Antibody Fv mutations against an insect mitochondrial thioredoxin

The target is a mitochondrial thioredoxin from Endopterygota: MSITNAFSCLCFVCVQVINSDNPVIVNFHAEWCDPCKILTPKMLELLENSDEIDVAIIDVETNLDLVETFEVKAVPAVLAFRNGVVVDKFIGLVDANSIETLIDKLKRKQQQKQ

The starting binder is this antibody Fv: VH: EVKLEESGGGLVQPGGSMKLSCAASGFPFSKNWMDWVRQSPEKGLEWVAEIGSKVKNYAIHYAESVKGRFTVSRDDSKSSVYLQMNSLRAEDTGIYYCSGGLKRYWGQGTLVTVSA VL: QVVLTQSPGIMSASPGEKVTITCSASSSLQNLYWFQQKPGTSPKLWIYSTIGLMSGVPARFRGSGSGTSYSLTISRMEAEDAATYYCQQDYDHRWTFGGGTKLEIK

Binder residues carry H: for the heavy chain or L: for the light chain, and residues without a prefix belong to the target. Numbering is sequential along each chain and follows no antibody scheme.

The site has three parts. W32, C33, D34 and P35 belong to the thioredoxin active-site motif. A stretch from V60 to P76 presents the acidic D65, E68 and E71, followed by a loop carrying K73, A74 and V75. Finally, K89 to V94 form a largely nonpolar strand and loop. The heavy chain mostly covers the acidic stretch, the light chain reaches across to I91 and L93, and both meet W32 and K73.

Every structure and outcome here reflects a computer model's view of the interface, and none comes from a lab measurement. Each design adds a mutation to the best design so far, the incumbent, and is compared with it.

1. H:R104→L replaces a CDR-H3 arginine that lies against W32 and forms a salt bridge with E61. Introducing it sharply lowers predicted affinity. The model finds no reliable binding pose, so there are no new contacts to read. Leucine is nonpolar and shorter, and the loss of arginine's reach, charge or hydrogen bonding may be responsible.

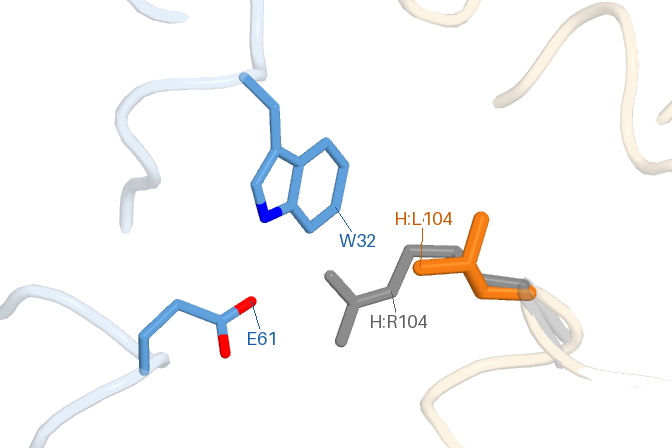
H:R104→L overlaid on the earlier pose, with the old side chain in gray, the new one in orange, and target residues W32 and E61 in blue. Here and below, any dashes link polar atoms that lie close in one sampled model; the text goes by what most predictions agree on, which may be fewer bonds.

2. L:Y48→W changes a framework tyrosine that rests on W32 and C33 and hydrogen-bonds to the backbone of W32 and D34. When you put it in, predicted affinity falls steeply, and the binder's placement becomes uncertain. The double ring is probably too bulky for the space beside the active-site motif.

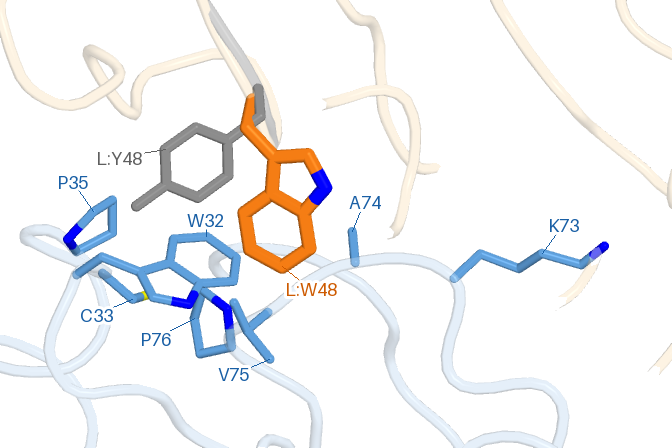
L:Y48→W overlaid on the earlier pose, near W32, C33, P35 and K73 to P76.

3. H:S53→N alters a CDR-H2 serine that contacts E68 and makes a backbone hydrogen bond with it. Swapping it in is expected to leave a much weaker binder. No dependable pose emerges. A likely explanation is that the loop sits too close to E68 to accommodate a larger side chain.

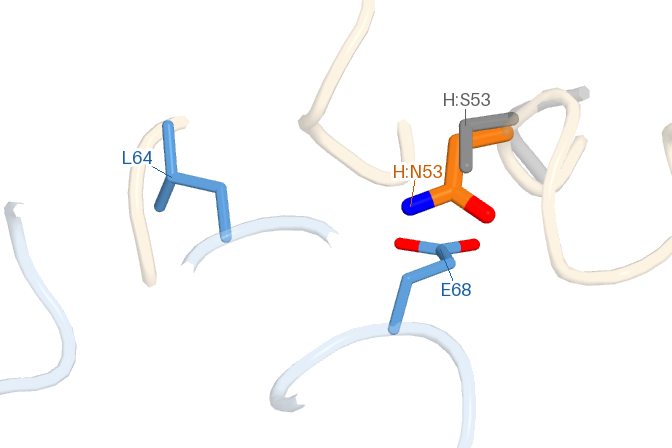
H:S53→N overlaid on the earlier pose, with L64 and E68.

4. H:G52→L adds a side chain to the neighboring glycine, which only grazes E68. Introducing it greatly lowers computed affinity, and the model cannot settle on a complex. A branched, nonpolar side chain may crowd CDR-H2 or suit its charged surroundings poorly, though there are no contacts to confirm either idea.

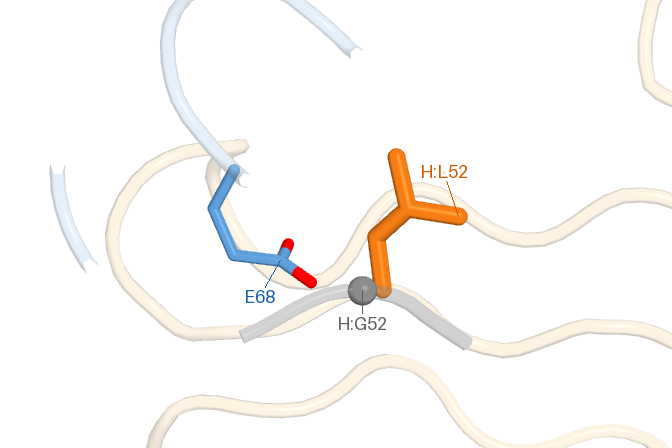
H:G52→L beside target residue E68.

5. H:S53→R returns to the serine that bonds with E68, this time with a positive charge. When you put it in, modelled affinity drops a long way, again without a trustworthy pose. Arginine could in principle pair with D65 or E68, but alongside the asparagine result, this suggests that small size matters more here than complementary charge.

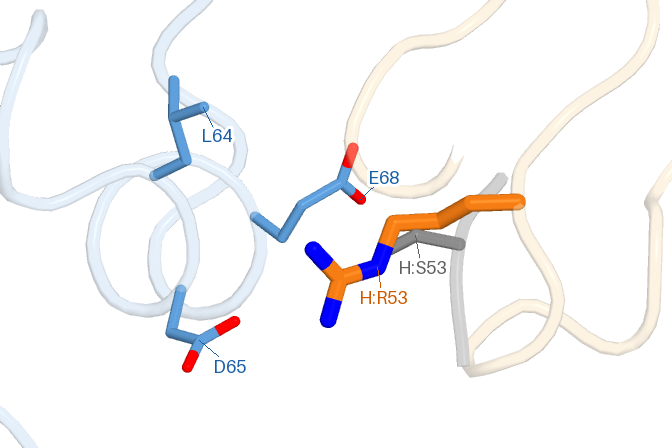
H:S53→R with L64, D65 and E68.

6. L:N31→E replaces a CDR-L1 asparagine that hydrogen-bonds to the backbone of I91. Swapping it in gives a far weaker predicted binder, with no well-defined placement. Asparagine can donate a hydrogen bond to a backbone carbonyl, whereas charged glutamate cannot, which plausibly explains the loss.

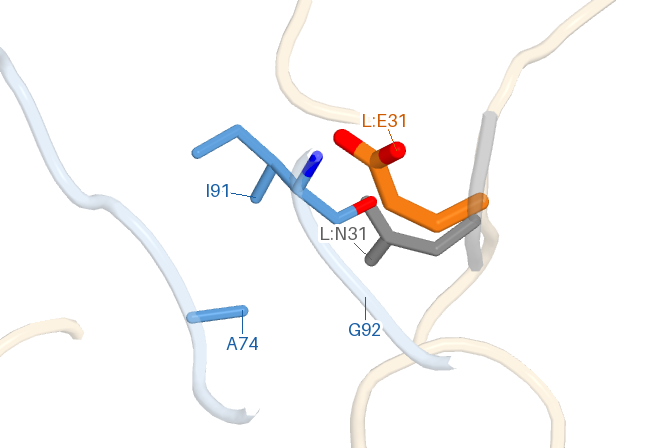
L:N31→E overlaid on the earlier pose, with A74, I91 and G92.

7. H:W33→K changes the CDR-H1 tryptophan that lies across V67, E68 and K73 and makes a backbone hydrogen bond with E68. Introducing it lowers predicted affinity and leaves the pose in doubt. Lysine presumably cannot replace the ring's broad packing surface, and it may also repel K73.

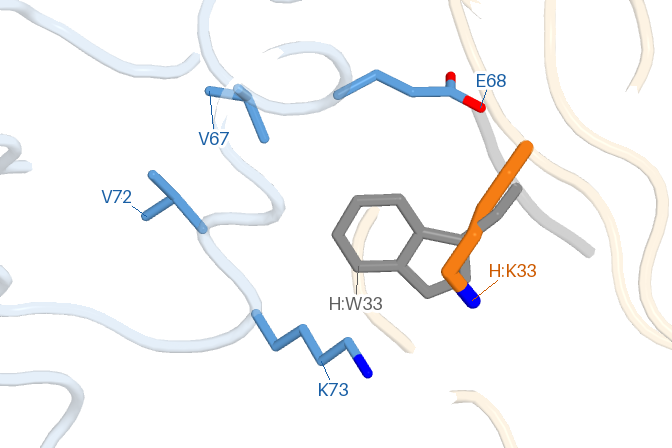
H:W33→K among V67, E68, V72 and K73.

8. L:Y33→F removes the hydroxyl from a CDR-L1 tyrosine that touches A74 and hydrogen-bonds to the backbone of K73. When you put it in, predicted affinity rises, and this design becomes the incumbent. Phenylalanine keeps the A74 contact and gives up the bond. A hydroxyl must shed water to enter an interface, and this one's bond may not have repaid that cost.

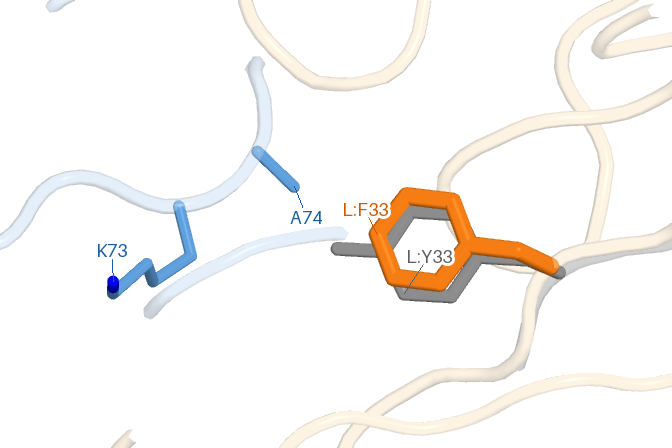
L:Y33→F next to K73 and A74.

9. H:N32→H alters a CDR-H1 asparagine in only marginal contact with L64 and E68. Swapping it in leaves an about equally good binder in the prediction, so it is not carried forward. Histidine does settle against L64, but that contact seems to add little, perhaps because H:P28 and H:K31 already cover the leucine.

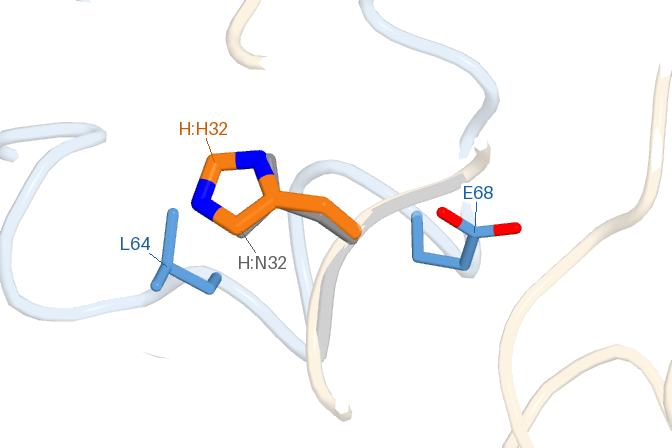
H:N32→H with L64 and E68.

10. L:Y48→F takes the hydroxyl off the framework tyrosine, which in the incumbent contacts W32, C33 and V75 and bonds to the backbone of W32 and D34. Introducing it raises predicted affinity, so the incumbent now carries both phenylalanines. The ring sits against W32, C33 and P35, and L:S49 gains contact with G92. This patch appears to reward a well-fitted nonpolar ring more than those hydrogen bonds.

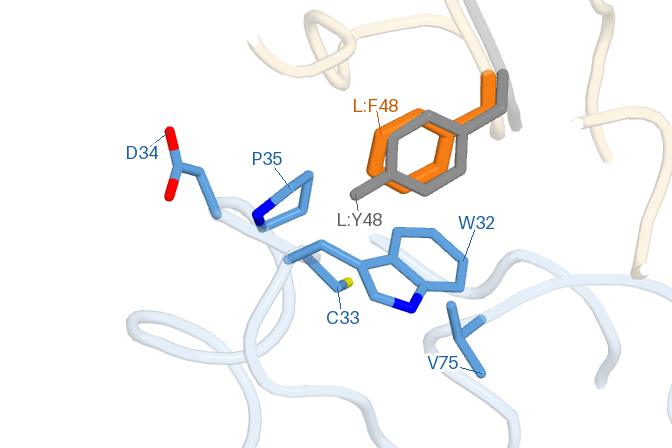
L:Y48→F with W32 to P35 and V75.

11. H:R104→Y puts an aromatic ring in place of the arginine that touches W32 and pairs with E61. When you put it in, computed affinity falls heavily, and no convincing complex is found. Tyrosine might stack on a tryptophan, but that possibility apparently does not make up for losing a long, positive side chain.

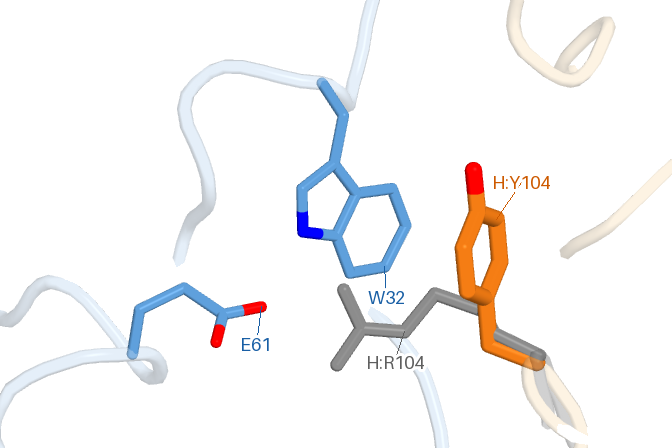
H:R104→Y overlaid on the earlier pose, with W32 and E61.

12. H:R104→N exchanges the same arginine, with its W32 and E61 contacts, for a short amide. Swapping it in is predicted to leave a much weaker binder, and the pose is unresolved. Aliphatic, aromatic and polar replacements have now all fared badly. Each removes both the charge and the shape of arginine, so the two effects cannot be separated.

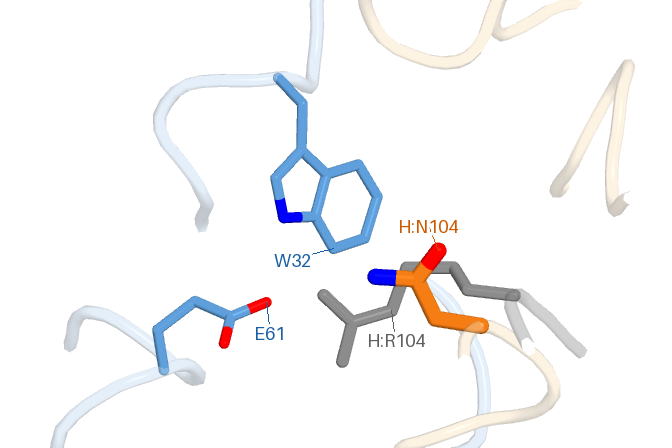
H:R104→N with W32 and E61.

13. L:F33→Y restores the hydroxyl to the ring resting on A74, now with L:F48 present. Introducing it lowers modelled affinity by a wide margin. Tyrosine regains the K73 backbone bond but loses the packing on A74. L:T50 picks up L93, while the hydrogen bonds from H:S53 to E68 and from L:N31 to I91 disappear. Satisfying the hydroxyl may shift the binder at the expense of contacts on both chains.

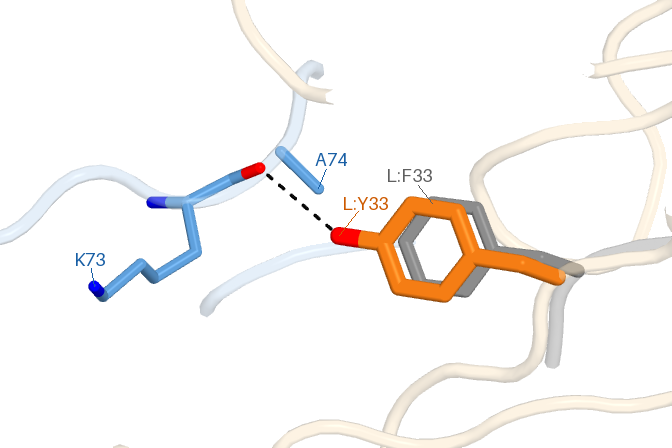
L:F33→Y next to K73 and A74.

14. H:K103→E reverses the charge of a CDR-H3 lysine that only brushes K73. When you put it in, predicted affinity rises, and the mutation joins the two phenylalanines in the incumbent. The glutamate lies against W32, and H:L102 gains V60 and A74. H:R104 trades its W32 contact and E61 salt bridge for a hydrogen bond to the K73 backbone, and H:S53 loses its backbone bond with E68. Removing a positive charge near K73 may let the loop seat better. The E61 salt bridge is evidently dispensable in this setting, so it may not be the whole reason arginine is preferred at H:104.

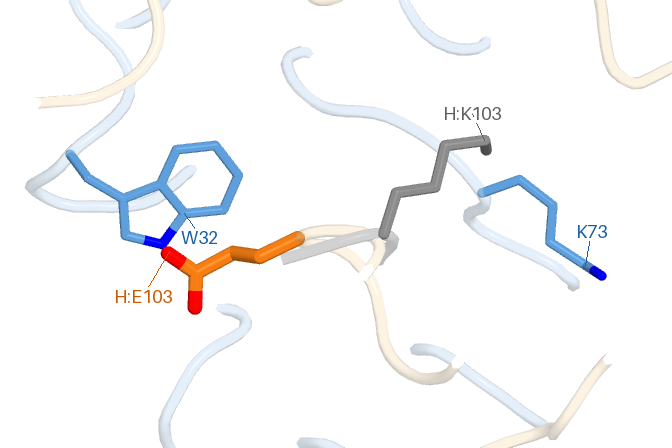
H:K103→E with W32 and K73.

15. H:G52→K places lysine at the glycine that scarcely reaches E68. Swapping it in leaves predicted binding about the same, and the incumbent stays. The lysine comes close to the like-charged K73, H:S53 recovers its backbone bond with E68, and L:H93 stops packing against E71. These effects may cancel. Glycine is thus not essential here, and a flexible lysine may fit where leucine does not, although the two are tested in different backgrounds.

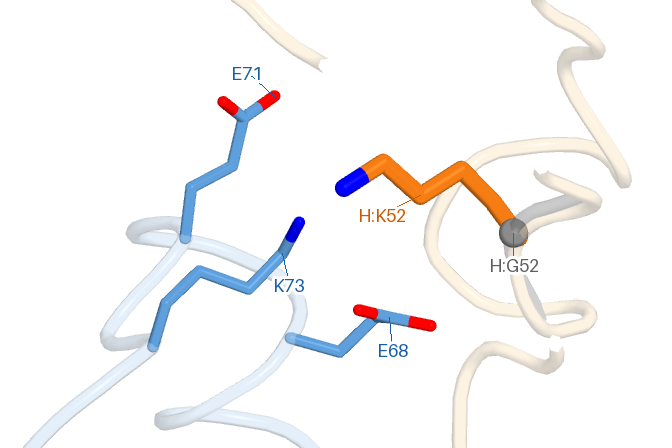
H:G52→K with E68, E71 and K73.

16. L:F48→V shrinks the side chain that covers W32, C33 and P35. Introducing it cuts predicted affinity severely. Valine makes only glancing contact with P35 and no longer reaches the other two. Being nonpolar is apparently not enough without the length and flat face of the ring.

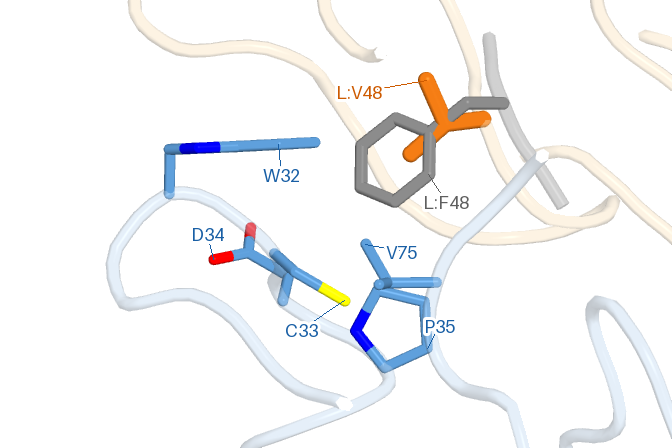
L:F48→V with W32 to P35 and V75.

17. L:F48→Y returns the hydroxyl to that same ring on W32, C33 and P35. When you put it in, computed affinity falls. Tyrosine keeps W32 but leaves C33 and P35 for A74 and V75, bonding to the V75 backbone. L:I51 moves from V94 to L93, L:S49 loses G92, and L:Q30 loses its bond to the K89 backbone. As at L:33, the hydroxyl seems to find a partner at its neighbors' expense.

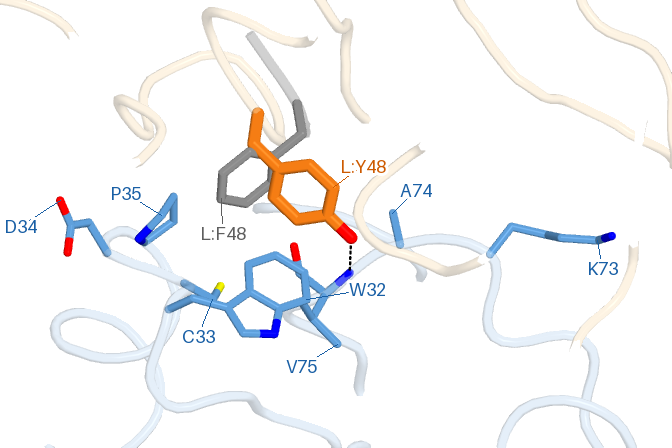
L:F48→Y with W32 to P35 and K73 to V75.

18. L:S49→N enlarges a CDR-L2 serine that touches G92 and hydrogen-bonds to the V75 backbone. Swapping it in is expected to leave a far weaker binder. Asparagine keeps both contacts and adds a bond to the L93 backbone. However, L:Q30 loses its bonds to the backbone of K89 and I91, and H:S53 loses its bond to E68. The extra bulk probably nudges the binder out of position.

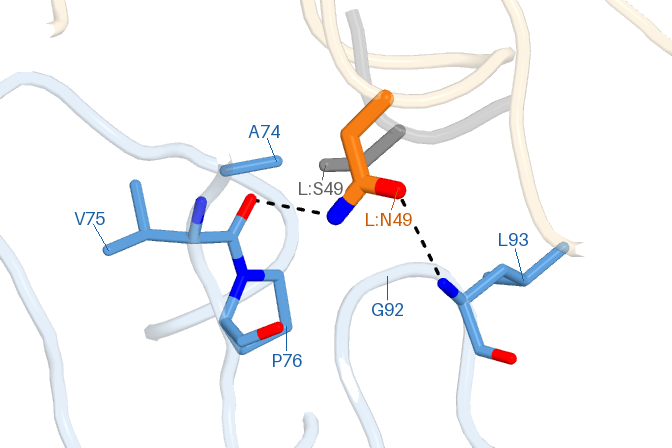
L:S49→N with A74 to P76, G92 and L93.

The best overall is design 14, which carries H:K103→E/L:Y33→F/L:Y48→F and has a confidently modelled interface. It is predicted to bind far better than the starting Fv.

Its sequence is: VH: EVKLEESGGGLVQPGGSMKLSCAASGFPFSKNWMDWVRQSPEKGLEWVAEIGSKVKNYAIHYAESVKGRFTVSRDDSKSSVYLQMNSLRAEDTGIYYCSGGLERYWGQGTLVTVSA VL: QVVLTQSPGIMSASPGEKVTITCSASSSLQNLFWFQQKPGTSPKLWIFSTIGLMSGVPARFRGSGSGTSYSLTISRMEAEDAATYYCQQDYDHRWTFGGGTKLEIK

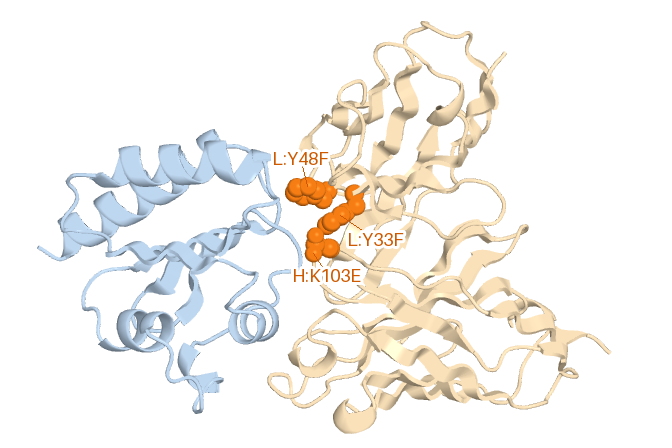
The final complex, with the target in pale blue, the binder in pale orange, and the side chains of H:K103→E/L:Y33→F/L:Y48→F as orange spheres.

On the light chain, the predictions favor phenylalanine at L:48, against W32, C33 and P35, and at L:33, against A74. Tyrosine does worse at both despite its hydrogen bonds, and L:48 accepts neither the larger tryptophan nor the smaller valine. Around these rings, they favor compact polar residues that bond to the target's backbone, namely L:S49 at V75 and L:N31 at I91.

On the heavy chain, they favor tryptophan at H:33 across V67, E68 and K73, and a small serine at H:53 beside E68. In CDR-H3, glutamate is preferred to lysine at H:103, and arginine at H:104 beats every replacement tried. The modelled interface also includes nonpolar packing by H:L102 and salt bridges from H:K31 to D65, H:E50 to K73 and H:K56 to E71, though no design tests those positions.

The predictions argue against enlarging either serine, placing an acid at L:31 or a leucine at H:52, and adding positive charge simply because acidic residues are near. They also favor judging a mutation across the whole interface, since on this target a new local hydrogen bond repeatedly comes with lost contacts elsewhere.